# Fitting a helical minibinder to AmhM

A lone tryptophan sits on a β-strand of AmhM, an ammonium/H(+) antiporter subunit from Alkalihalophilus pseudofirmus. Around it lies a largely hydrophobic surface bordered by charged residues, the site for a 71-residue minibinder. Every structure and binding outcome here came from computation, and none was measured.

Target sequence: MKITSGDLPGVGKKISFITSEGSMVVLVIHHTGKREMYFFDDADDDEVSFSLTLSAEETKQMGAQLLGAILNPADTDKIDRIKLIRKQVVVEWIDITKHSPIISKSIAQIEKMKPKGISIVGVFKNDEMMVDPEPTLVLEKGDTLMAVGKRDAIQKFEELCACKENN

Starting binder: RDALARRLQSEYIQLSAALYQKVLQILNDDDENGDSDDEKRIVASLIVDDGMIYPVRRANDILARADAAAQ

This is the structural model for those sequences.
């Protein structure tokens, strides 16, 4: 996707781009924070198909939704706390190689070895997701372990599960 | 094909639910001071959304291989 930008003296900045389906979007970013969006069904079309204007606040809300956020932007202090808390918890997928120290161990054995603050969510084995795997399930080469926990703990767990000479 | 898709959907709904509950447990166990239940639920939902990207891609890959094998 090619983005073209330019200044609009006295107004703000213009950004335009063409989508993979051939539609064109022209975005006018005012110095006030207001956004105007103009939509063209075809990049060669000289008639606007649809337009809308967003306030600066509406732009923040729409941008968050486009990125997949579900936060309520009306609570700025709460959003900052949520962002900080979210950075502390990590989901990781850990591939079990032939050199992994945890190969041939059961889930029960791994639960005794793992750092505090980690939960095993599932094991992907043979195109099948085993959610909350049984304690007797044995990890084999080619399995993928899904874990969640605090960032520091997950990092230690990954090191525990991996061999630096992976081959 | 339809049975495979229903199985994958069921597995990935269950995975999403399990991940959500485990995140809530982690946030509750480490709550030394002052995170509200609402904040924990919001964070857990965000972590689940992000954590499910890879599993959903795997599910789609499995379905694509099944479609190719039917050709």
């Amino acid at each position: 996707m090619k983005i073209t930008s330019g200044d609009l003296p006295g107004v703000g900045k213009k950004i335009s781009f063409i989508t993979s389906e051939g539609s064109m979007v022209v975005l006018v970013i005012h110095h006030t924070g207001k956004r105007e969006m103009y939509f063209f069904d075809d990049a060669d079309d000289d008639e606007v198909s649809f337009s809308l204007t967003l306030s600066a606040e509406e732009t923040k809300q729409m941008g968050a939704q486009l990125l997949g956020a579900i936060l309520n932007p009306a609570d700025t202090d709460k959003i900052d706390r949520i962002k900080l808390i979210r950075k502390q918890v990590v989901v990781e997928w850990i591939d079990i190689t032939k050199h992994s120290p945890i190969i041939s161990k059961s889930i029960a054995q791994i639960e005794k070895m793992k750092p505090k603050g980690i939960s095993i969510v599932g094991v992907f084995k043979n195109d099948e997701m085993m959610v909350d795997p049984e304690p007797t399930l044995v990890l084999e080469k080619g399995d993928t372990l899904m874990a969640v926990g605090k960032r520091d703990a997950i990092q230690k767990f990954e090191e525990l599960c991996a061999c630096k000479e992976n081959n | 094909r339809d049975a495979l898709a229903r199985r994958l959907q069921s597995e990935y709904i269950q995975l999403s639910a399990a991940l959500y509950q485990k995140v809530l447990q982690i946030l509750n166990d480490d709550d030394e001071n002052g995170d509200s239940d609402d904040e924990k639920r919001i964070v857990a939902s965000l972590i689940v959304d992000d954590g499910m990207i890879y599993p959903v891609r795997r599910a789609n890959d499995i379905l694509a291989r099944a479609d190719a094998a039917a050709q």

Swaps were made in the working design, meaning the best binder so far, and were carried forward only where stated. Numbered positions always refer to the binder.

## The charged borders

The design with E to Q at position 11, A to V at 18, L to E at 46 and R to K at 65 was predicted to bind about as avidly as the start. Position 11 shed a like-charge pairing with target E128, but position 65 lost its salt bridge to target D127, perhaps offsetting that relief.

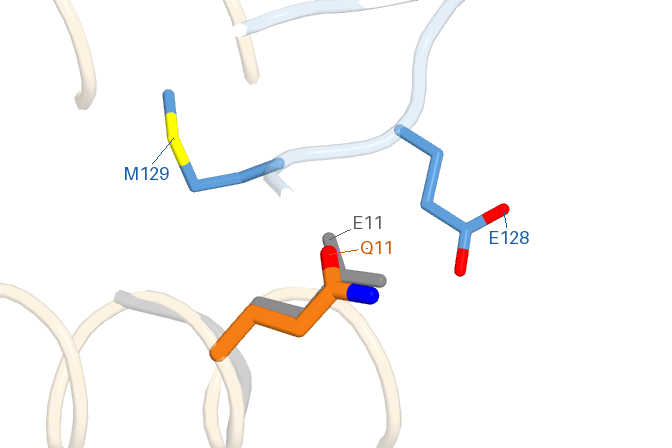
E to Q at position 11, with the old side chain gray, the new one orange, and target E128 and M129 blue. Only one of the repeated predictions is pictured each time, with dashes for its possible hydrogen bonds; only those that persist from model to model count as bonds in the text.

For E to I at position 39 and R to Q at 58, the computed result was a large loss of binding. The old residues had made a salt bridge to target R81 and a hydrogen bond to target T144, respectively. The variant could not be placed reliably, leaving the cause unresolved.

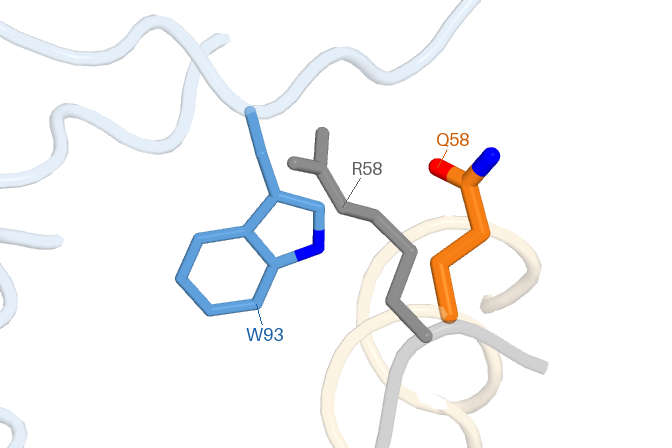
R to Q at position 58 with target W93, the old binder overlaid on the new pose.

Swapping E to Y at position 11, E to D at 39 and L to E at 46 had a slightly unfavorable predicted effect. Position 46 gained a salt bridge to target R86, but position 58 lost its hydrogen bond to target T144, and position 62 left target F124.

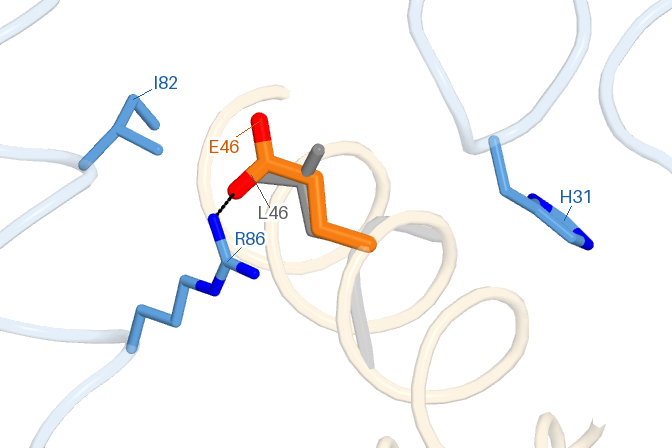
L to E at position 46, overlaid, with target H31, I82 and R86.

With D to A at position 35, L to E at 46 and D to E at 50, the binder was expected to bind more avidly. Position 35 gave up its salt bridge to target R81, while both new glutamates paired with target R86, whose guanidinium group can engage several carboxylates. That pairing plausibly helped, though no swap was isolated. This became the working design.

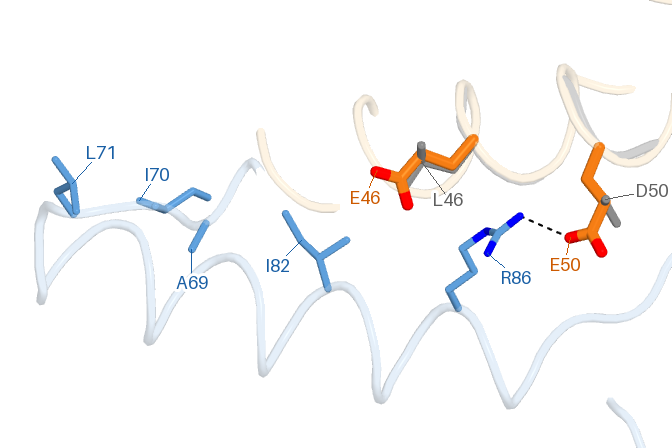
L to E at position 46 and D to E at 50, with target A69, I70, L71, I82 and R86.

## The hydrophobic surface and its rim

Modelled binding showed a loss for L to F at position 19, N to V at 33, I to M at 62 and R to L at 65. Phenylalanine reached the same hydrophobic partners as leucine, while salt bridges to target D127 and K150 disappeared, suggesting trouble at the rim.

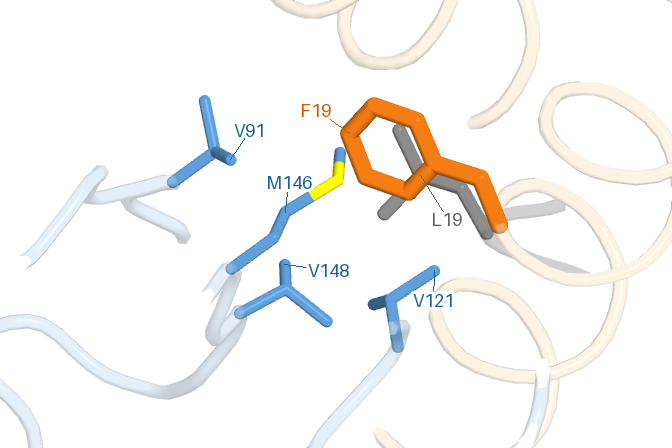
L to F at position 19, with target V91, V121, M146 and V148.

The predicted effect of V to I at position 43 and P to L at 55 was about neutral. Isoleucine kept target I82 and R86 but lost I85, while leucine added target F124 alongside W93, apparently an even trade in packing.

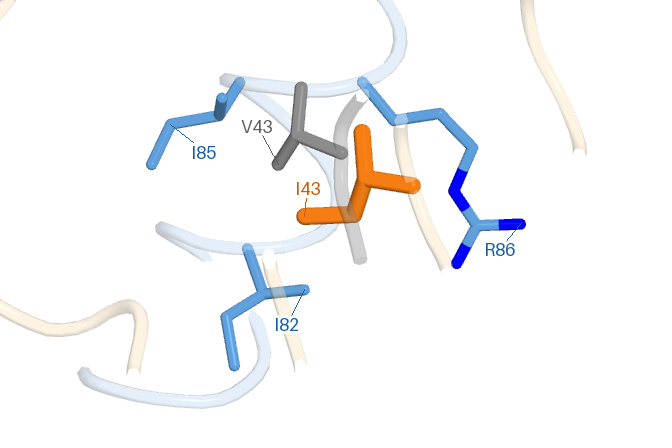
V to I at position 43, with target I82, I85 and R86.

The design with R to K at position 7, E to Q at 11 and R to K at 65 was expected to bind about as avidly as the working design. A salt bridge formed between position 7 and target E128, possibly compensating for the one lost between position 65 and target D127.

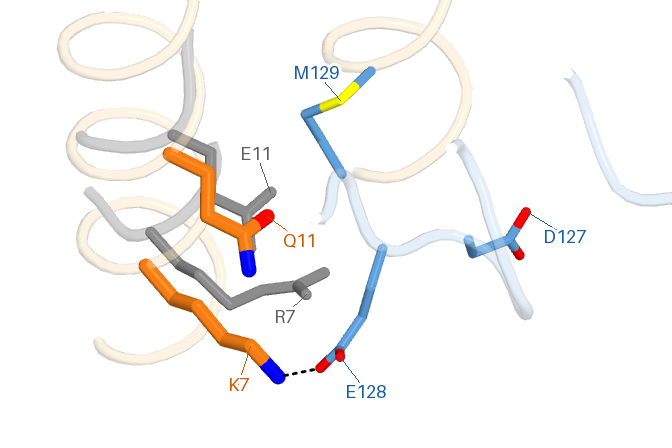
E to Q at position 11 and R to K at 7, with target D127, E128 and M129.

For R to F at position 7, R to Y at 58 and I to F at 62, computed binding fell far below the working design. Tyrosine lay against target W93 and F124, but the arginines' hydrogen bonds to target T144 and the D127 backbone vanished. Together, the rings may have suited this partly polar edge poorly.

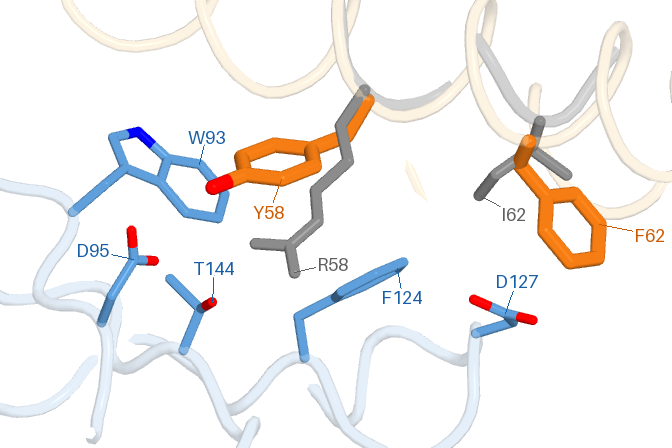
R to Y at position 58 and I to F at 62, overlaid, with target W93, D95, F124, D127 and T144.

Swapping Q to K at position 25, E to Q at 46, G to Q at 51 and Y to P at 54 had essentially no predicted effect. Position 46 lost its salt bridge and position 54 left target W93, while position 51 reached target V91. Proline also tends to disrupt helices, so the tie was not readily explained.

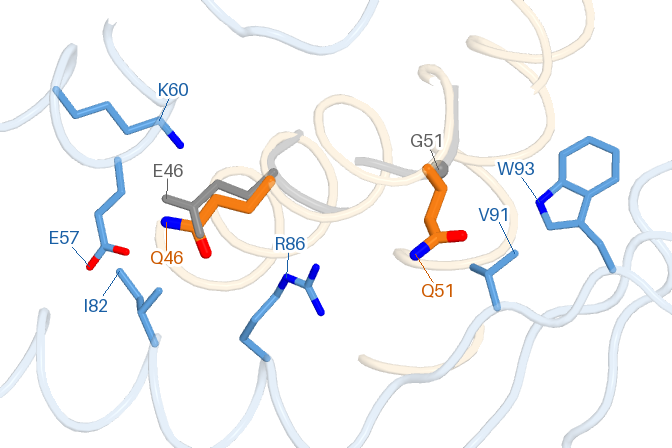
E to Q at position 46 and G to Q at 51, overlaid, with target E57, K60, I82, R86, V91 and W93.

With E to R at position 11, N to D at 28 and E to L at 46, the binder was predicted to hold about as tightly as the working design. Arginine only grazed target M129, and position 28 stayed off the interface. Leucine still rested against target R86, suggesting that the salt bridge from position 46 was dispensable here.

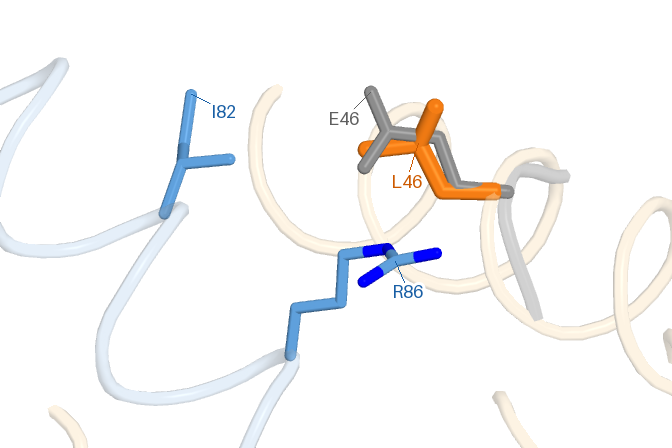
E to L at position 46, overlaid, with target I82 and R86.

The modelled result for I to E at position 47 and P to W at 55 was a large loss. The old residues had touched target V89 and W93, respectively, and no dependable arrangement emerged for the variant. A buried charge or crowding by tryptophan could have been responsible.

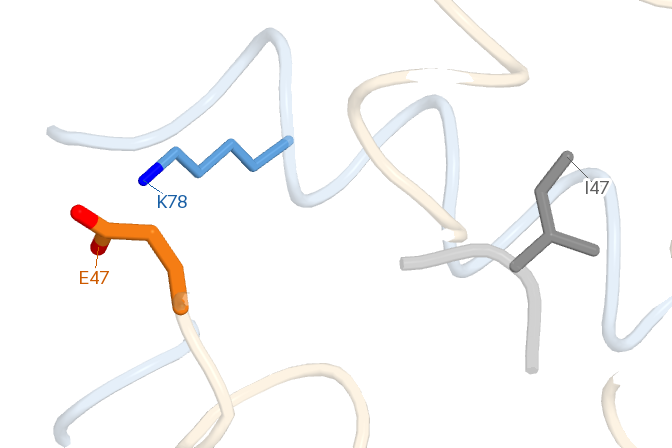
I to E at position 47, overlaid, with target K78.

The computed effect of Y to M at position 12, L to F at 15 and K to L at 22 was unfavorable. Positions 12 and 15 kept their hydrophobic partners, but position 22 lost target I120 and its salt bridge to target D132. Hydrogen bonds from positions 7 and 11 to the target backbone also disappeared, so no single cause stood out.

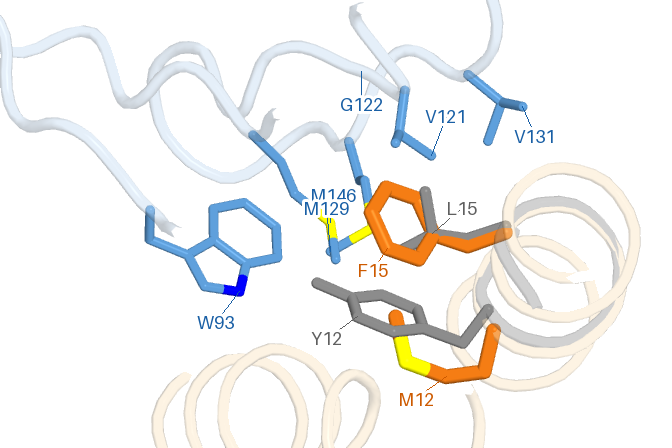
L to F at position 15 and Y to M at 12, overlaid, with target W93, V121, G122, M129, V131 and M146.

## Around the target's R86

The design with A to L at position 35, E to L at 46, E to D at 50 and P to S at 55 was expected to bind about as avidly as the working design. Position 35 leaned on target I85, serine stayed against target W93, and the shorter acid still paired with target R86.

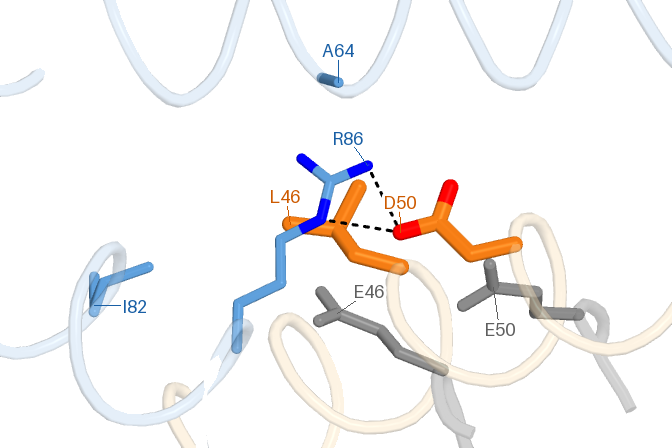
E to L at position 46 and E to D at 50, with target A64, I82 and R86.

For D to E at positions 2 and 31, E to D at 50 and G to E at 51, predicted binding was near parity. Positions 2 and 31 made no lasting contact. Both other acids paired with target R86, suggesting that additional negative charge there offered little.

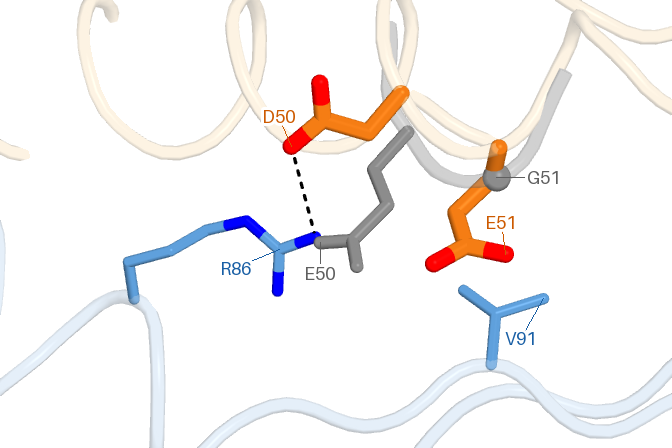
G to E at position 51 and E to D at 50, with target R86 and V91.

## The strands bearing the target's V121, F124 and W93

Swapping K to M at position 22 and R to Y at 58 had a favorable predicted effect. Methionine exchanged the salt bridge to target D132 for nonpolar contact with target V148. Tyrosine lay against target F124, D127 and M129 and hydrogen-bonded to the D127 backbone, unlike in the earlier design with three new rings, so its value probably depended on context. This became the working design.

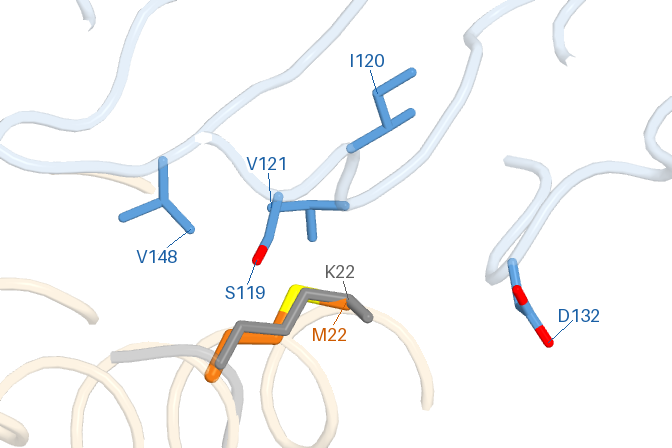
K to M at position 22, with target S119, I120, V121, D132 and V148.

With G to Q at position 51 and Y to R at 58, the binder was expected to bind less avidly. Glutamine touched target V91 and hydrogen-bonded to W93, but arginine retained only target F124. The tyrosine's lost contacts were a plausible cause, though not an isolated one.

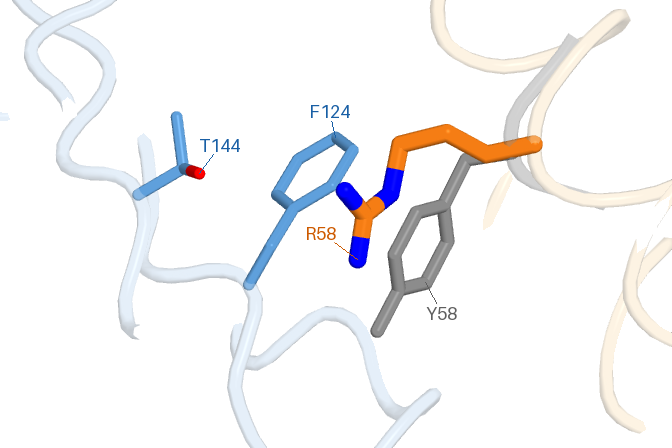
Y to R at position 58, overlaid, with target F124 and T144.

Computed binding for Q to R at position 21 and M to K at 22 showed a loss. Both new residues formed salt bridges to target D132, while position 22 lost target V148. Exposed ion pairs compete with water and may have been worth less here than methionine's packing.

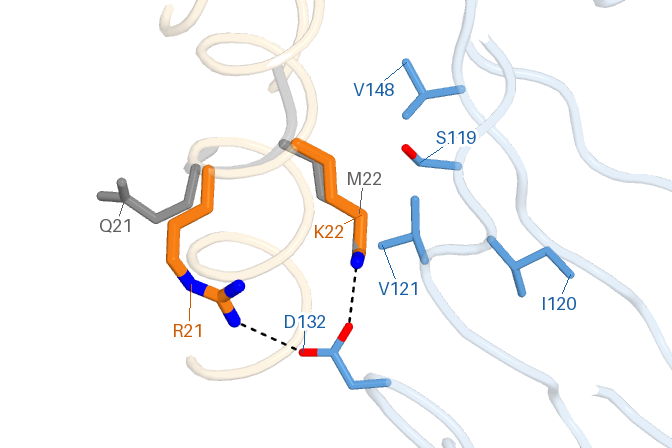
M to K at position 22 and Q to R at 21, with target S119, I120, V121, D132 and V148.

The predicted effect of M to K at position 22, D to E at 49, P to Y at 55 and Y to R at 58 was slightly favorable. Lysine regained target D132, arginine kept target F124, and position 49 stayed clear of the target. The new tyrosine lay against target W93 and M129. Since both reversions had appeared in losing designs, this ring may have compensated for them. These swaps were kept.

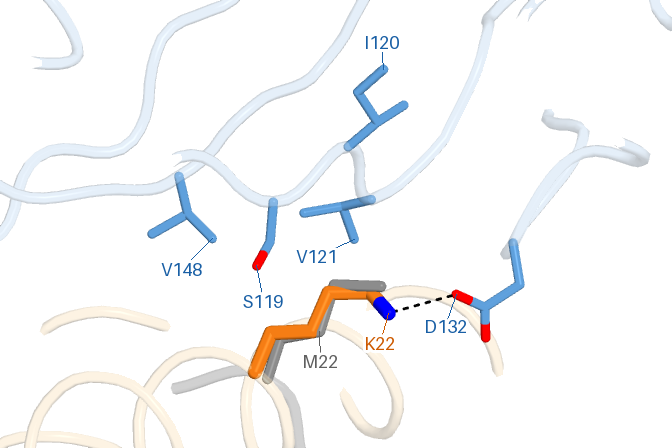
M to K at position 22, with target S119, I120, V121, D132 and V148.

## The whole interface

That last design was the best overall: RDALARRLQSEYIQLSAALYQKVLQILNDDDENGASDDEKRIVASEIVEEGMIYYVRRANDILARADAAAQ

It was predicted to bind far better than the start, with a confidently modelled interface. It carried D to A at position 35, L to E at 46, D to E at 49 and 50, and P to Y at 55.

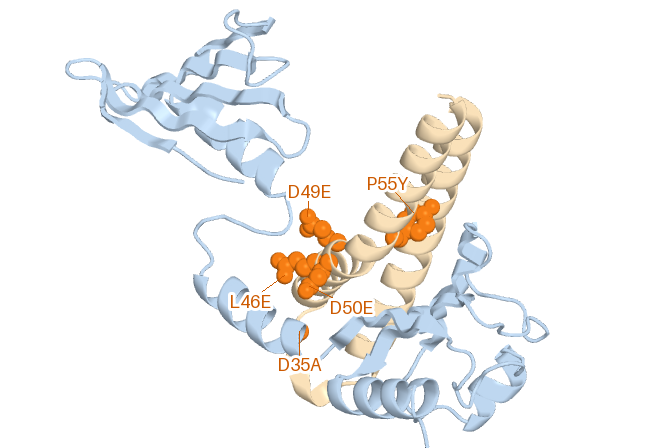
The final complex, with the target pale blue, the binder pale orange and side chains that differ from the start as orange spheres.

The predictions favored a hydrophobic center. Binder L15, L19, I26 and I47 covered the target's strands, binder I42 and V43 met target I82, and binder Y54 and Y55 lay against target W93, although other residues were tolerated at those two positions. Position 22 accepted a long lysine or methionine, and position 58 arginine or tyrosine, depending on the accompanying swaps.

At the borders, the predictions favored complementary charge: acids at positions 30 and 39 for target K150 and R81, an acid at 50 and optionally 46 for target R86, and basic residues at 7 and 65 for target E128 and D127. Further salt bridges to target R86 or D132 brought no evident benefit. The combinations they most disfavored were binder I39 with Q58, E47 with W55, and F7 with Y58 and F62, each of which either removed border charges or put a charge at a hydrophobic contact.